# Fitting a helical minibinder to a Peptidase M48 domain-containing protein

The chemical problem at this site was how to cover a greasy surface interspersed with positive charge. The target, a Peptidase M48 domain-containing protein from Flavobacteriaceae, presented aromatic and aliphatic side chains on helices, with lysines and arginines nearby. The binder was a helical miniprotein of 78 residues.

Target sequence: MKCLIAFILMSFTFMHAQHTIPEIIEKETLKALSYYPELKDTKIELRFKKNIKKSTMQARPSFASFFRSRKNRSYLILISETFKISDTTFLTKDIPSDILIGWIGHELGHIMDYQNRDKLNLIWFGIKYLLSDNHIVEAERAADGFAVKHGMEDYILKTKDFILNHAKITPTYKDRIKRYYLSPEEIMEMVKERDALLAN

Starting binder sequence: DNEEDRKHLKILKKIIKKLIKEVKEKKSIKLLIRLLIAMLMFTRTIARITPPEKKKKVIKKYFKKTKETITKLAKEMQ

The two are predicted to dock like this:
């Protein structure tokens, strides 16, 4: 009993030591991380920035990671202090917790993808992302795929529903979300495929 | 942002210059691979701050420079 309790407390303390999380989103971030046991020992820093062009959150390897072993990589999740859905601007503190959990879980899905790539593949992936909308689509869908694989589909669906059903979202912006990210129907197909594989 | 990427470009230039010298002196394949990584990081980083209409041209330019540098050093190691 005492050894198990000490192990549990040490594991929790170690998890905090590897993750740098702003207090305002700590609860949501810890919830999202709980779905990714592979990332418990991975150095991840969430950092607010005033403006992130073209996105609200952005996961990426730290600069130093490209000169370290894959095991010793560290990651940044950059979070805009405000974010924009179509023509509407929100403060991140005003986003419902379940929506933030889903958004962070999507970014953790990116980190799972990055962890599977060797250094050269990861650099090449970044160059392709800069050159091609098809590679952006592939990358964003892979992130959702990792989130679904880890059991986060309900959060991912809630986040997409929030974005797609916002009253001021334009048809053009709605079409961009549908193009780049898995639809609710596609997410449910992934869940069916996952469950069928586990049954077999 | 562009300012952080420009800082990283300066660091990468120093790393690349040092690694070219060390590869020539030590003739190490591990150092040559590190040089390749640094030069590809430079290509990615400079492409990020390059206007969209010029990114493809800049990437091709620095891929060519990378290939030429690595090939030359690899021949000198034989």
């Amino acid at each position: 009993m005492k050894c198990l309790i000490a192990f549990i407390l040490m594991s929790f303390t170690f998890m905090h030591a590897q993750h740098t999380i702003p207090e305002i989103i700590e609860k949501e971030t810890l919830k999202a991380l709980s779905y990714y046991p592979e990332l418990k020992d991975t150095k991840i820093e969430l950092r607010f920035k005033k403006n992130i062009k073209k996105s609200t959150m952005q996961a990426r390897p730290s600069f130093a990671s490209f000169f370290r072993s894959r095991k010793n990589r560290s990651y940044l999740i950059l979070i805009s202090e405000t974010f924009k859905i179509s023509d509407t601007t929100f403060l991140t503190k005003d986003i419902p917790s379940d929506i933030l959990i889903g958004w962070i879980g999507h970014e953790l899905g990116h980190i799972m993808d990055y962890q599977n790539r060797d250094k050269l593949n990861l650099i090449w992936f970044g160059i392709k992302y800069l050159l091609s909308d098809n590679h952006i689509v592939e990358a964003e869908r892979a992130a959702d795929g990792f989130a679904v694989k880890h059991g986060m589909e309900d959060y991912i669906l809630k986040t997409k529903d929030f974005i797609l059903n916002h009253a001021k979202i334009t048809p053009t912006y709605k079409d961009r979300i549908k193009r780049y990210y898995l639809s609710p129907e596609e997410i449910m197909e992934m869940v069916k495929e996952r469950d069928a594989l586990l049954a077999n | 942002d562009n300012e952080e990427d420009r800082k990283h470009l300066k660091i990468l230039k120093k790393i690349i210059k040092k690694l070219i010298k060390e590869v020539k002196e030590k003739k190490s394949i591990k150092l040559l691979i590190r040089l390749l990584i640094a030069m590809l990081m430079f290509t990615r980083t400079i492409a990020r701050i390059t206007p969209p209409e010029k990114k493809k041209k800049v990437i091709k330019k620095y891929f060519k420079k990378t290939k030429e540098t690595i090939t030359k050093l690899a021949k000198e190691m034989q």

Nothing was measured in a lab: every structure was predicted, and every effect was judged from the computed interface.

Initially, the binder's first helix lay against target Phe63 and Phe67. Its second helix spanned target Phe63, Phe66 and the stretch from Lys119 to Leu130, and its third met target Trp124, Ile127 and Leu131. Each candidate was made from, and compared with, the parent sequence, meaning the best design up to that point.

## Candidate 1

Ile37Tyr was predicted to be neutral. On the second helix, isoleucine had rested against target Lys119. The larger tyrosine also reached Leu120, but the added contact brought no evident advantage, and the edit was not kept.

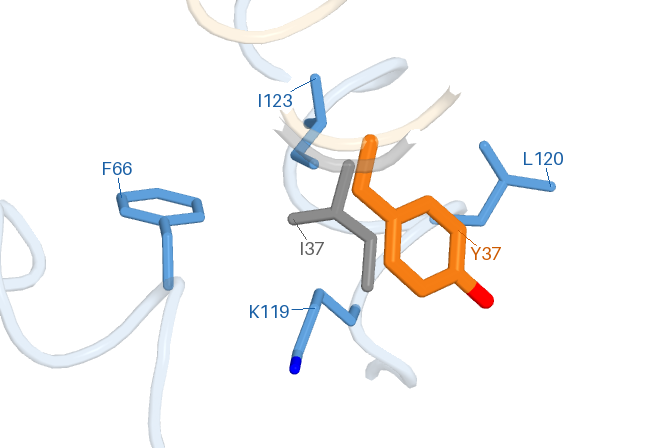
Ile37Tyr, with the old side chain in gray, the new one in orange, and target Phe66, Lys119, Leu120 and Ile123 in blue. The close-ups each come from a single predicted structure, whose polar contacts are dashed; the description keeps to bonds found in a majority of the models.

## Candidate 2

Arg34Phe/Leu40Met/Met41Tyr was predicted to weaken binding greatly, and no reliable pose emerged. Of these second-helix residues, Met41 had been the most engaged, nestled among target Phe63, Phe66 and Ile123. A rigid tyrosine may have fitted poorly there, although the three edits could not be separated.

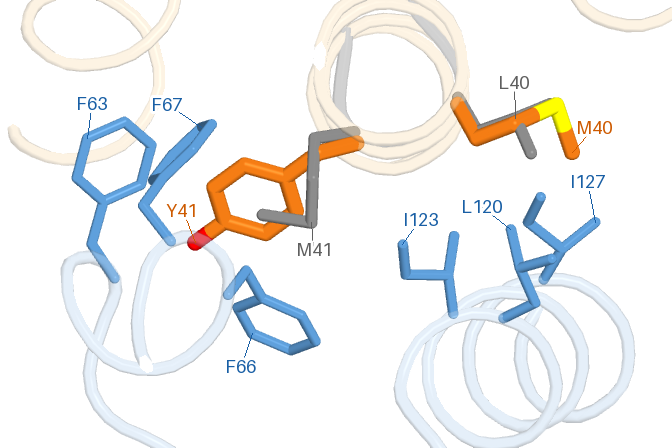
Met41Tyr and Leu40Met, overlaid on the parent pose, near target Phe63, Phe66, Ile123 and Ile127.

## Candidate 3

For Ile37Tyr/Ala47Tyr/Lys55Ile, the predicted effect was strongly negative, and the binder's placement became uncertain. Binder Ala47 and Lys55 had only grazed target Leu130. Since Tyr37 alone had been tolerated, suspicion fell on the other two edits or on the combination.

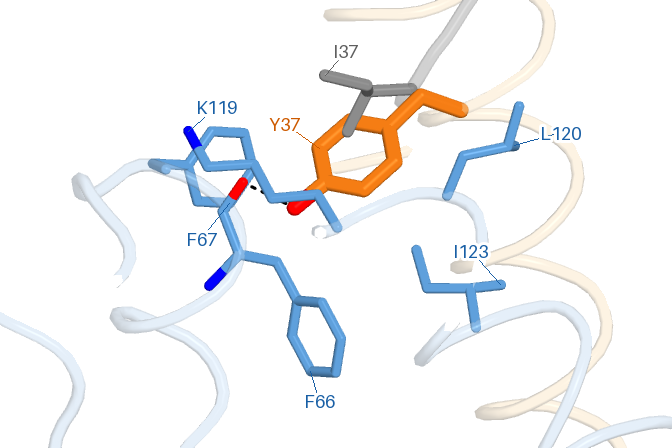
Ile37Tyr beside target Phe66, Phe67, Lys119 and Leu120.

## Candidate 4

Leu12Ala/Ala38Ser/Leu40Gln was predicted to be highly deleterious. It shortened binder Leu12, which had touched target Phe63 and Phe67, and put polar groups at two positions bordering hydrophobic target residues. Lost nonpolar surface was a plausible cause, though there was no dependable complex to inspect.

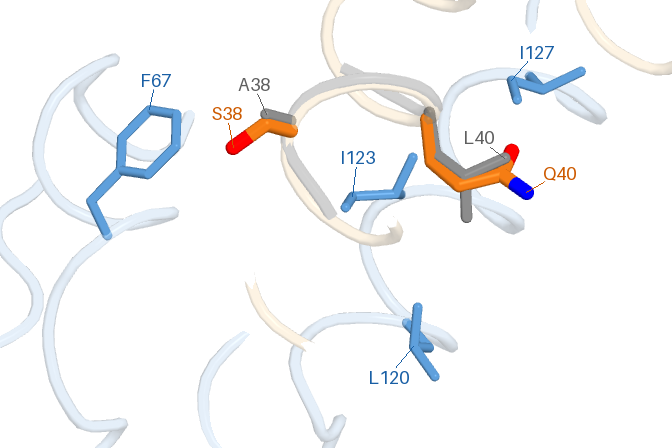
Leu40Gln and Ala38Ser, superimposed on the parent pose, with target Phe67, Leu120, Ile123 and Ile127.

## Candidate 5

Glu4Arg/His8Phe/Ile11Ala, all on the first helix, was predicted to diminish binding sharply and left the pose unresolved. Binder His8 and Ile11 had both leaned on target Phe63, while Glu4 lay near target Lys49 and Arg60. Disturbed packing and a new positive charge beside basic residues could each have contributed.

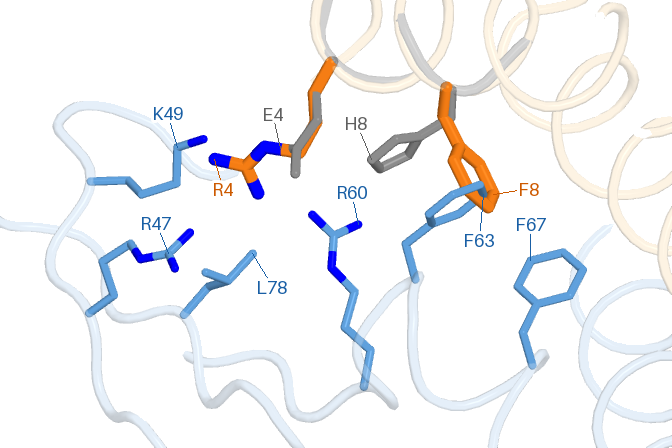
Glu4Arg and His8Phe, laid onto the parent pose, near target Arg47, Lys49, Arg60 and Phe63.

## Candidate 6

Ala47Trp alone had a large negative predicted effect. The alanine, late in the second helix, had just brushed target Leu130, and with tryptophan the binder could not be placed reliably. The indole was probably too bulky, which also suggested a reading of the earlier result with Tyr47.

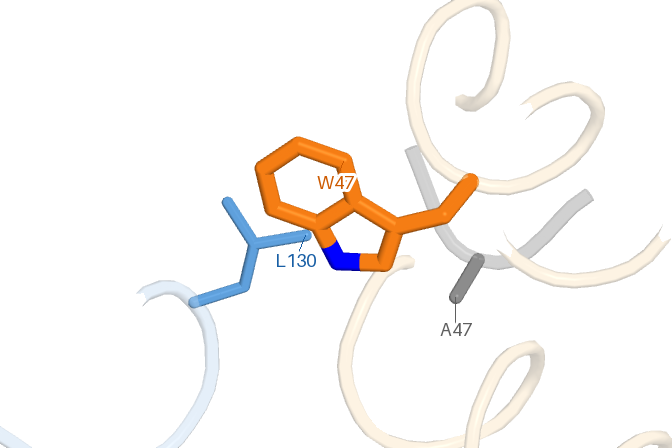
Ala47Trp next to target Leu130.

## Candidate 7

Leu12Ile/Leu40Val/Arg44Asn was predicted to weaken binding, again without a trustworthy pose. Binder Arg44 had stretched across target Gly126 and Ile127, a reach that asparagine might not match. The other two edits introduced beta-branched residues, which generally suit helices less well than leucine.

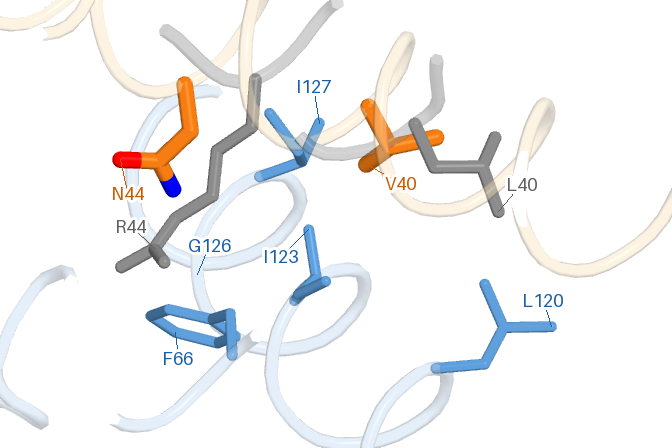
Arg44Asn and Leu40Val with target Leu120, Ile123, Gly126 and Ile127.

## Candidate 8

Ile37Glu was predicted to strengthen binding greatly. Where isoleucine had met only target Lys119, glutamate lay against Phe66, Lys119 and Leu120. Elsewhere, binder Leu40 settled onto target Ile127, and binder Arg48 onto target Arg60.

Glutamate offers methylene groups for packing and a terminal negative charge. That charge may have eased the repulsion between target Lys119 and nearby binder Arg34, although no salt bridge to Lys119 appeared in this model. The Glu37 design became the parent sequence.

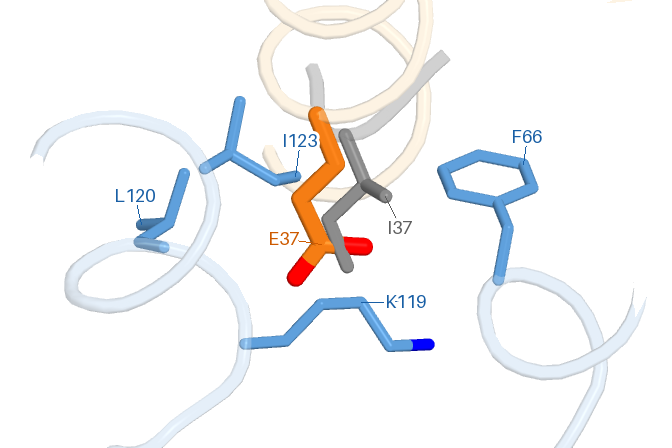
Ile37Glu among target Phe66, Lys119, Leu120 and Ile123.

## Candidate 9

Met41Ala was predicted to be severely deleterious, leaving no well-defined complex. Methionine had bridged target Phe63, Phe66 and Ile123, which a lone methyl group could hardly do. As a single edit, this was direct evidence that the modelled interface depended on binder Met41.

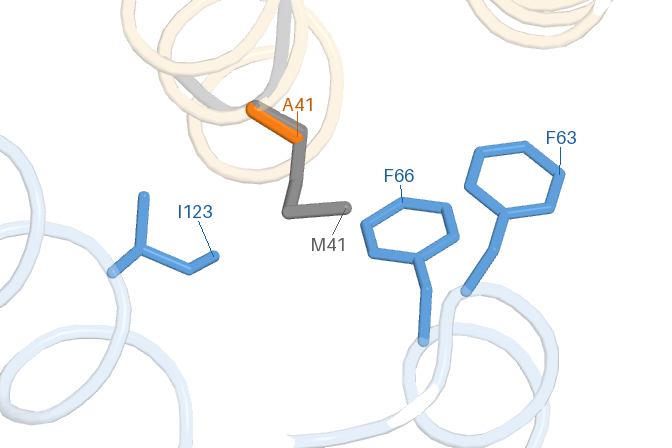
Met41Ala, overlaid on the parent pose, facing target Phe63, Phe66 and Ile123.

## Candidate 10

The predicted effect of His8Lys/Arg34Leu/Ile59Ala was strongly negative. In the parent sequence, Arg34 had lain against target Phe66 and hydrogen-bonded to its backbone, a bond that a leucine side chain cannot make. With all three helices edited and no reliable pose, that loss was only one possible cause.

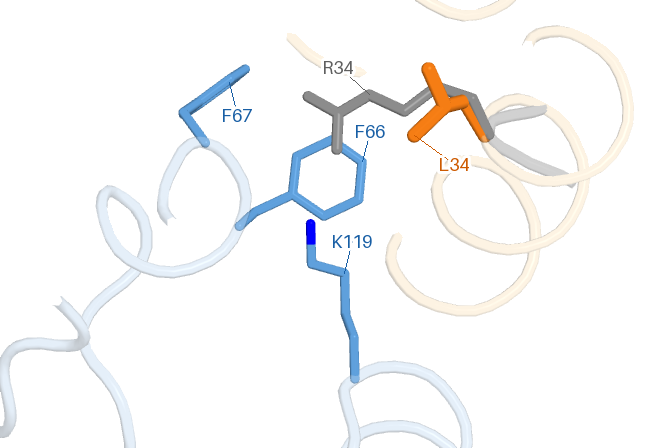
Arg34Leu, placed on the parent pose, near target Phe66, Phe67 and Lys119.

## Candidate 11

Glu4Lys/Leu12Tyr/Phe63Arg was predicted to diminish binding greatly, and the docking became uncertain. Binder Glu4 had formed a salt bridge with target Arg47, Leu12 had touched target Phe63, and the binder's own Phe63 had met target Trp124. Reversing a paired charge and putting a charge into an aromatic contact both seemed likely liabilities.

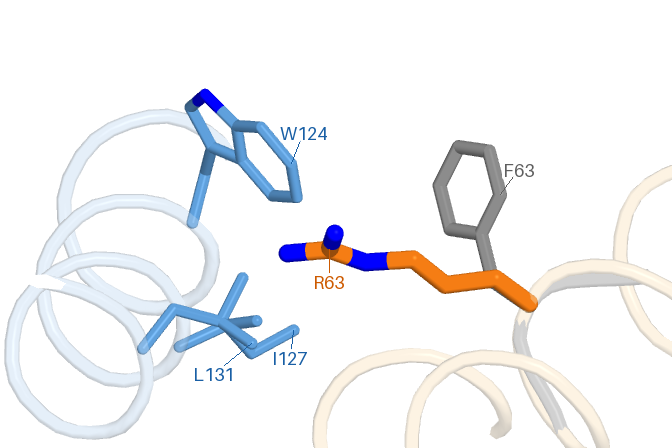
Binder Phe63Arg, superimposed on the parent pose, with target Trp124, Ile127 and Leu131.

## Candidate 12

His8Asn/Arg34Gly/Glu37Val was predicted to be highly deleterious and gave no credible pose. Valine removed the carboxylate near target Lys119, while glycine removed the side chain that had engaged target Phe66 and may have loosened the second helix. The contribution of binder Asn8 remained unknown.

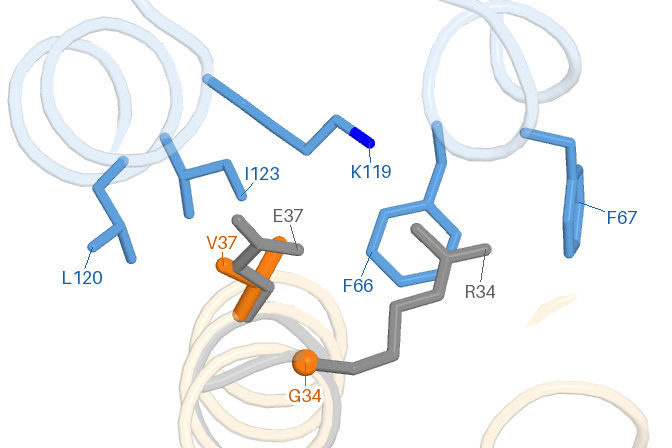
Glu37Val and Arg34Gly, laid onto the parent pose, beside target Phe66, Lys119 and Leu120.

## Candidate 13

With His8Val/Leu40Met/Ala47Trp, the predicted effect was large and negative, and the binder had no settled position. Trp47 had done the same by itself in the starting design, so it may have sufficed here. The accompanying edits also replaced residues that had contacted target Phe63 and Ile127.

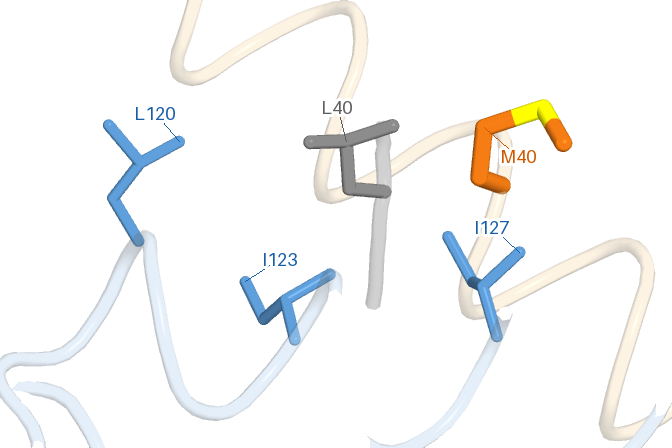
Leu40Met with target Leu120, Ile123 and Ile127.

## Candidate 14

Ala47Leu/Lys55Arg/Phe63Leu was predicted to boost binding. Binder Ala47 and Lys55 had only skimmed target Leu130, whereas Leu47 reached target Leu131 and Arg55 hydrogen-bonded to the Leu130 backbone. Binder Leu63 preserved the contact with target Trp124, and Thr43 gained one with target Ile127.

Leucine at position 47 may have supplied reach without aromatic bulk, but no edit could be credited individually. All three entered the parent sequence.

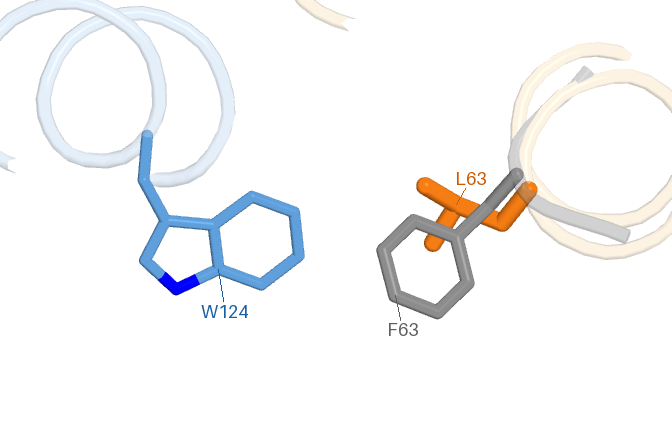
Binder Phe63Leu beside target Trp124.

## Candidate 15

Glu37His/Arg44His/Arg55Ala was predicted to weaken binding drastically, with no dependable pose. It removed both the acid near target Lys119 and the side chain bonded to target Leu130, and shortened the residue over target Gly126. Given the earlier effect of Ile37Glu, losing the glutamate was the leading suspect.

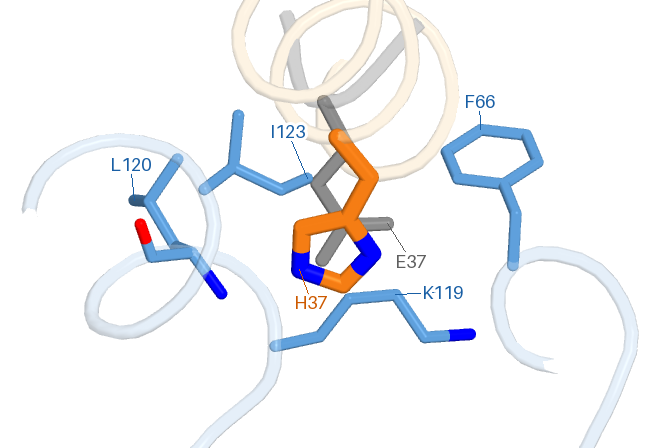
Glu37His, overlaid on the parent pose, among target Phe66, Lys119, Leu120 and Ile123.

## Candidate 16

For His8Lys/Arg34Leu/Arg44Ile, the predicted effect was strongly negative. Binder Lys8 still touched target Phe63 but brought positive charge close to target Arg60. Leu34 lost the hydrogen bond and most of the contact with target Phe66, while Ile44 stayed on target Gly126 and Ile127. Binder Leu47 also left target Leu131.

These changes apparently outweighed new salt bridges from binder Glu4 and Glu37 to target Lys49 and Lys119, respectively, and a contact between binder Ile59 and target Ile127.

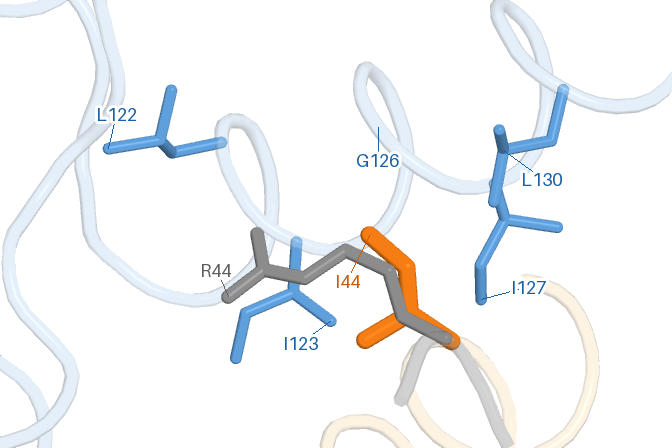
Arg44Ile near target Ile123, Gly126, Ile127 and Leu130.

## Candidate 17

Leu40Lys was predicted to diminish binding severely, and the complex was no longer modelled with confidence. Leucine had rested on target Ile127. Lysine would probably have had to bury its charge among hydrophobic residues, on a target helix already bearing Lys119.

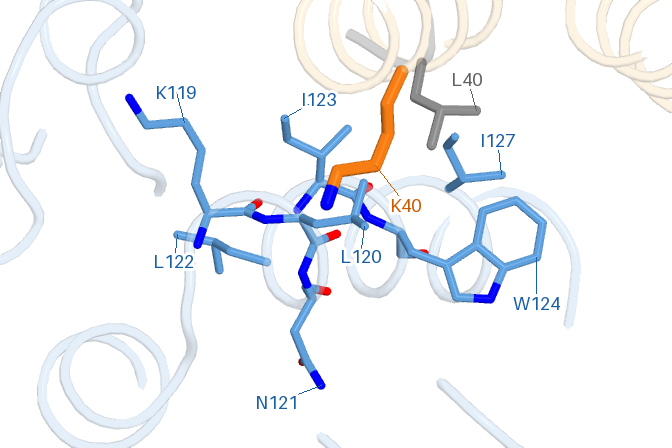
Leu40Lys, placed on the parent pose, with target Lys119, Leu120, Ile123, Trp124 and Ile127.

## Candidate 18

Arg44His/Arg55Met/Ile59Ala was predicted to be beneficial, and all three edits were kept. Binder His44 retained target Gly126 and Ile127 and added Leu130. Met55 gave up the hydrogen bond to that leucine's backbone, while the smaller Ala59 still touched target Leu131.

The histidine ring may have lain well over the flat surface at the glycine, but the contacts did not fully explain the gain. His44 and Ala59 had each appeared in a much poorer candidate, a reminder that a combination's outcome need not apply to each edit.

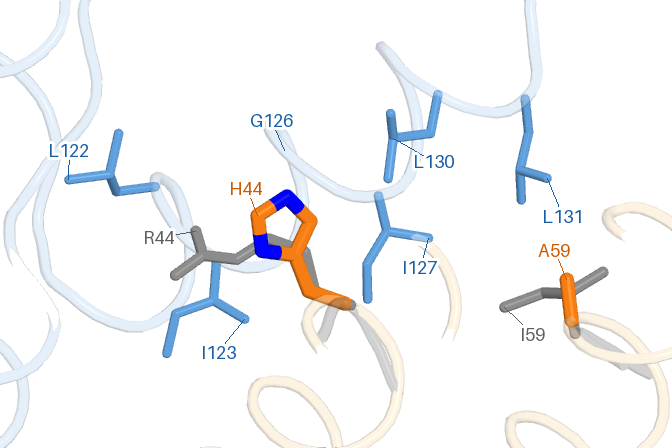
Arg44His and Ile59Ala with target Gly126, Ile127, Leu130 and Leu131.

## The resulting design and what the target favored

Candidate 18 was the best overall, with predicted binding far stronger than at the start. It carried Ile37Glu/Arg44His/Ala47Leu/Lys55Met/Ile59Ala/Phe63Leu.

Final binder sequence: DNEEDRKHLKILKKIIKKLIKEVKEKKSIKLLIRLLEAMLMFTHTILRITPPEKMKKVAKKYLKKTKETITKLAKEMQ

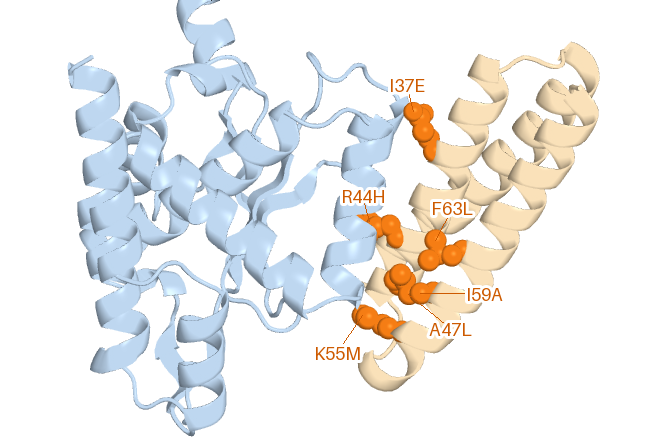
The whole final complex, with the target in pale blue, the binder in pale orange, and side chains that differ from the start as orange spheres.

The predictions favored a nonpolar center on the binder's second helix: a long, flexible Met41 against target Phe66 and Ile123, and Leu40 against target Ile127. Beside it, they favored glutamate at position 37, near target Lys119. Single edits supported each of these preferences.

Other preferences rested on combined edits and were less certain. They included binder Arg34 bonded to the backbone of target Phe66, His44 over target Gly126, and a medium aliphatic residue at position 47 against target Leu131. On the flanks, binder His8, Ile11 and Leu12 covered target Phe63, while Ala59 and Leu63 sufficed against target Leu131 and Trp124, respectively.

The predictions argued against truncating binder Met41, putting lysine at position 40 or placing tryptophan at 47. More tentatively, they disfavored replacing Arg34 or adding positive charge at binder positions 4 and 8, which faced the target's basic strands.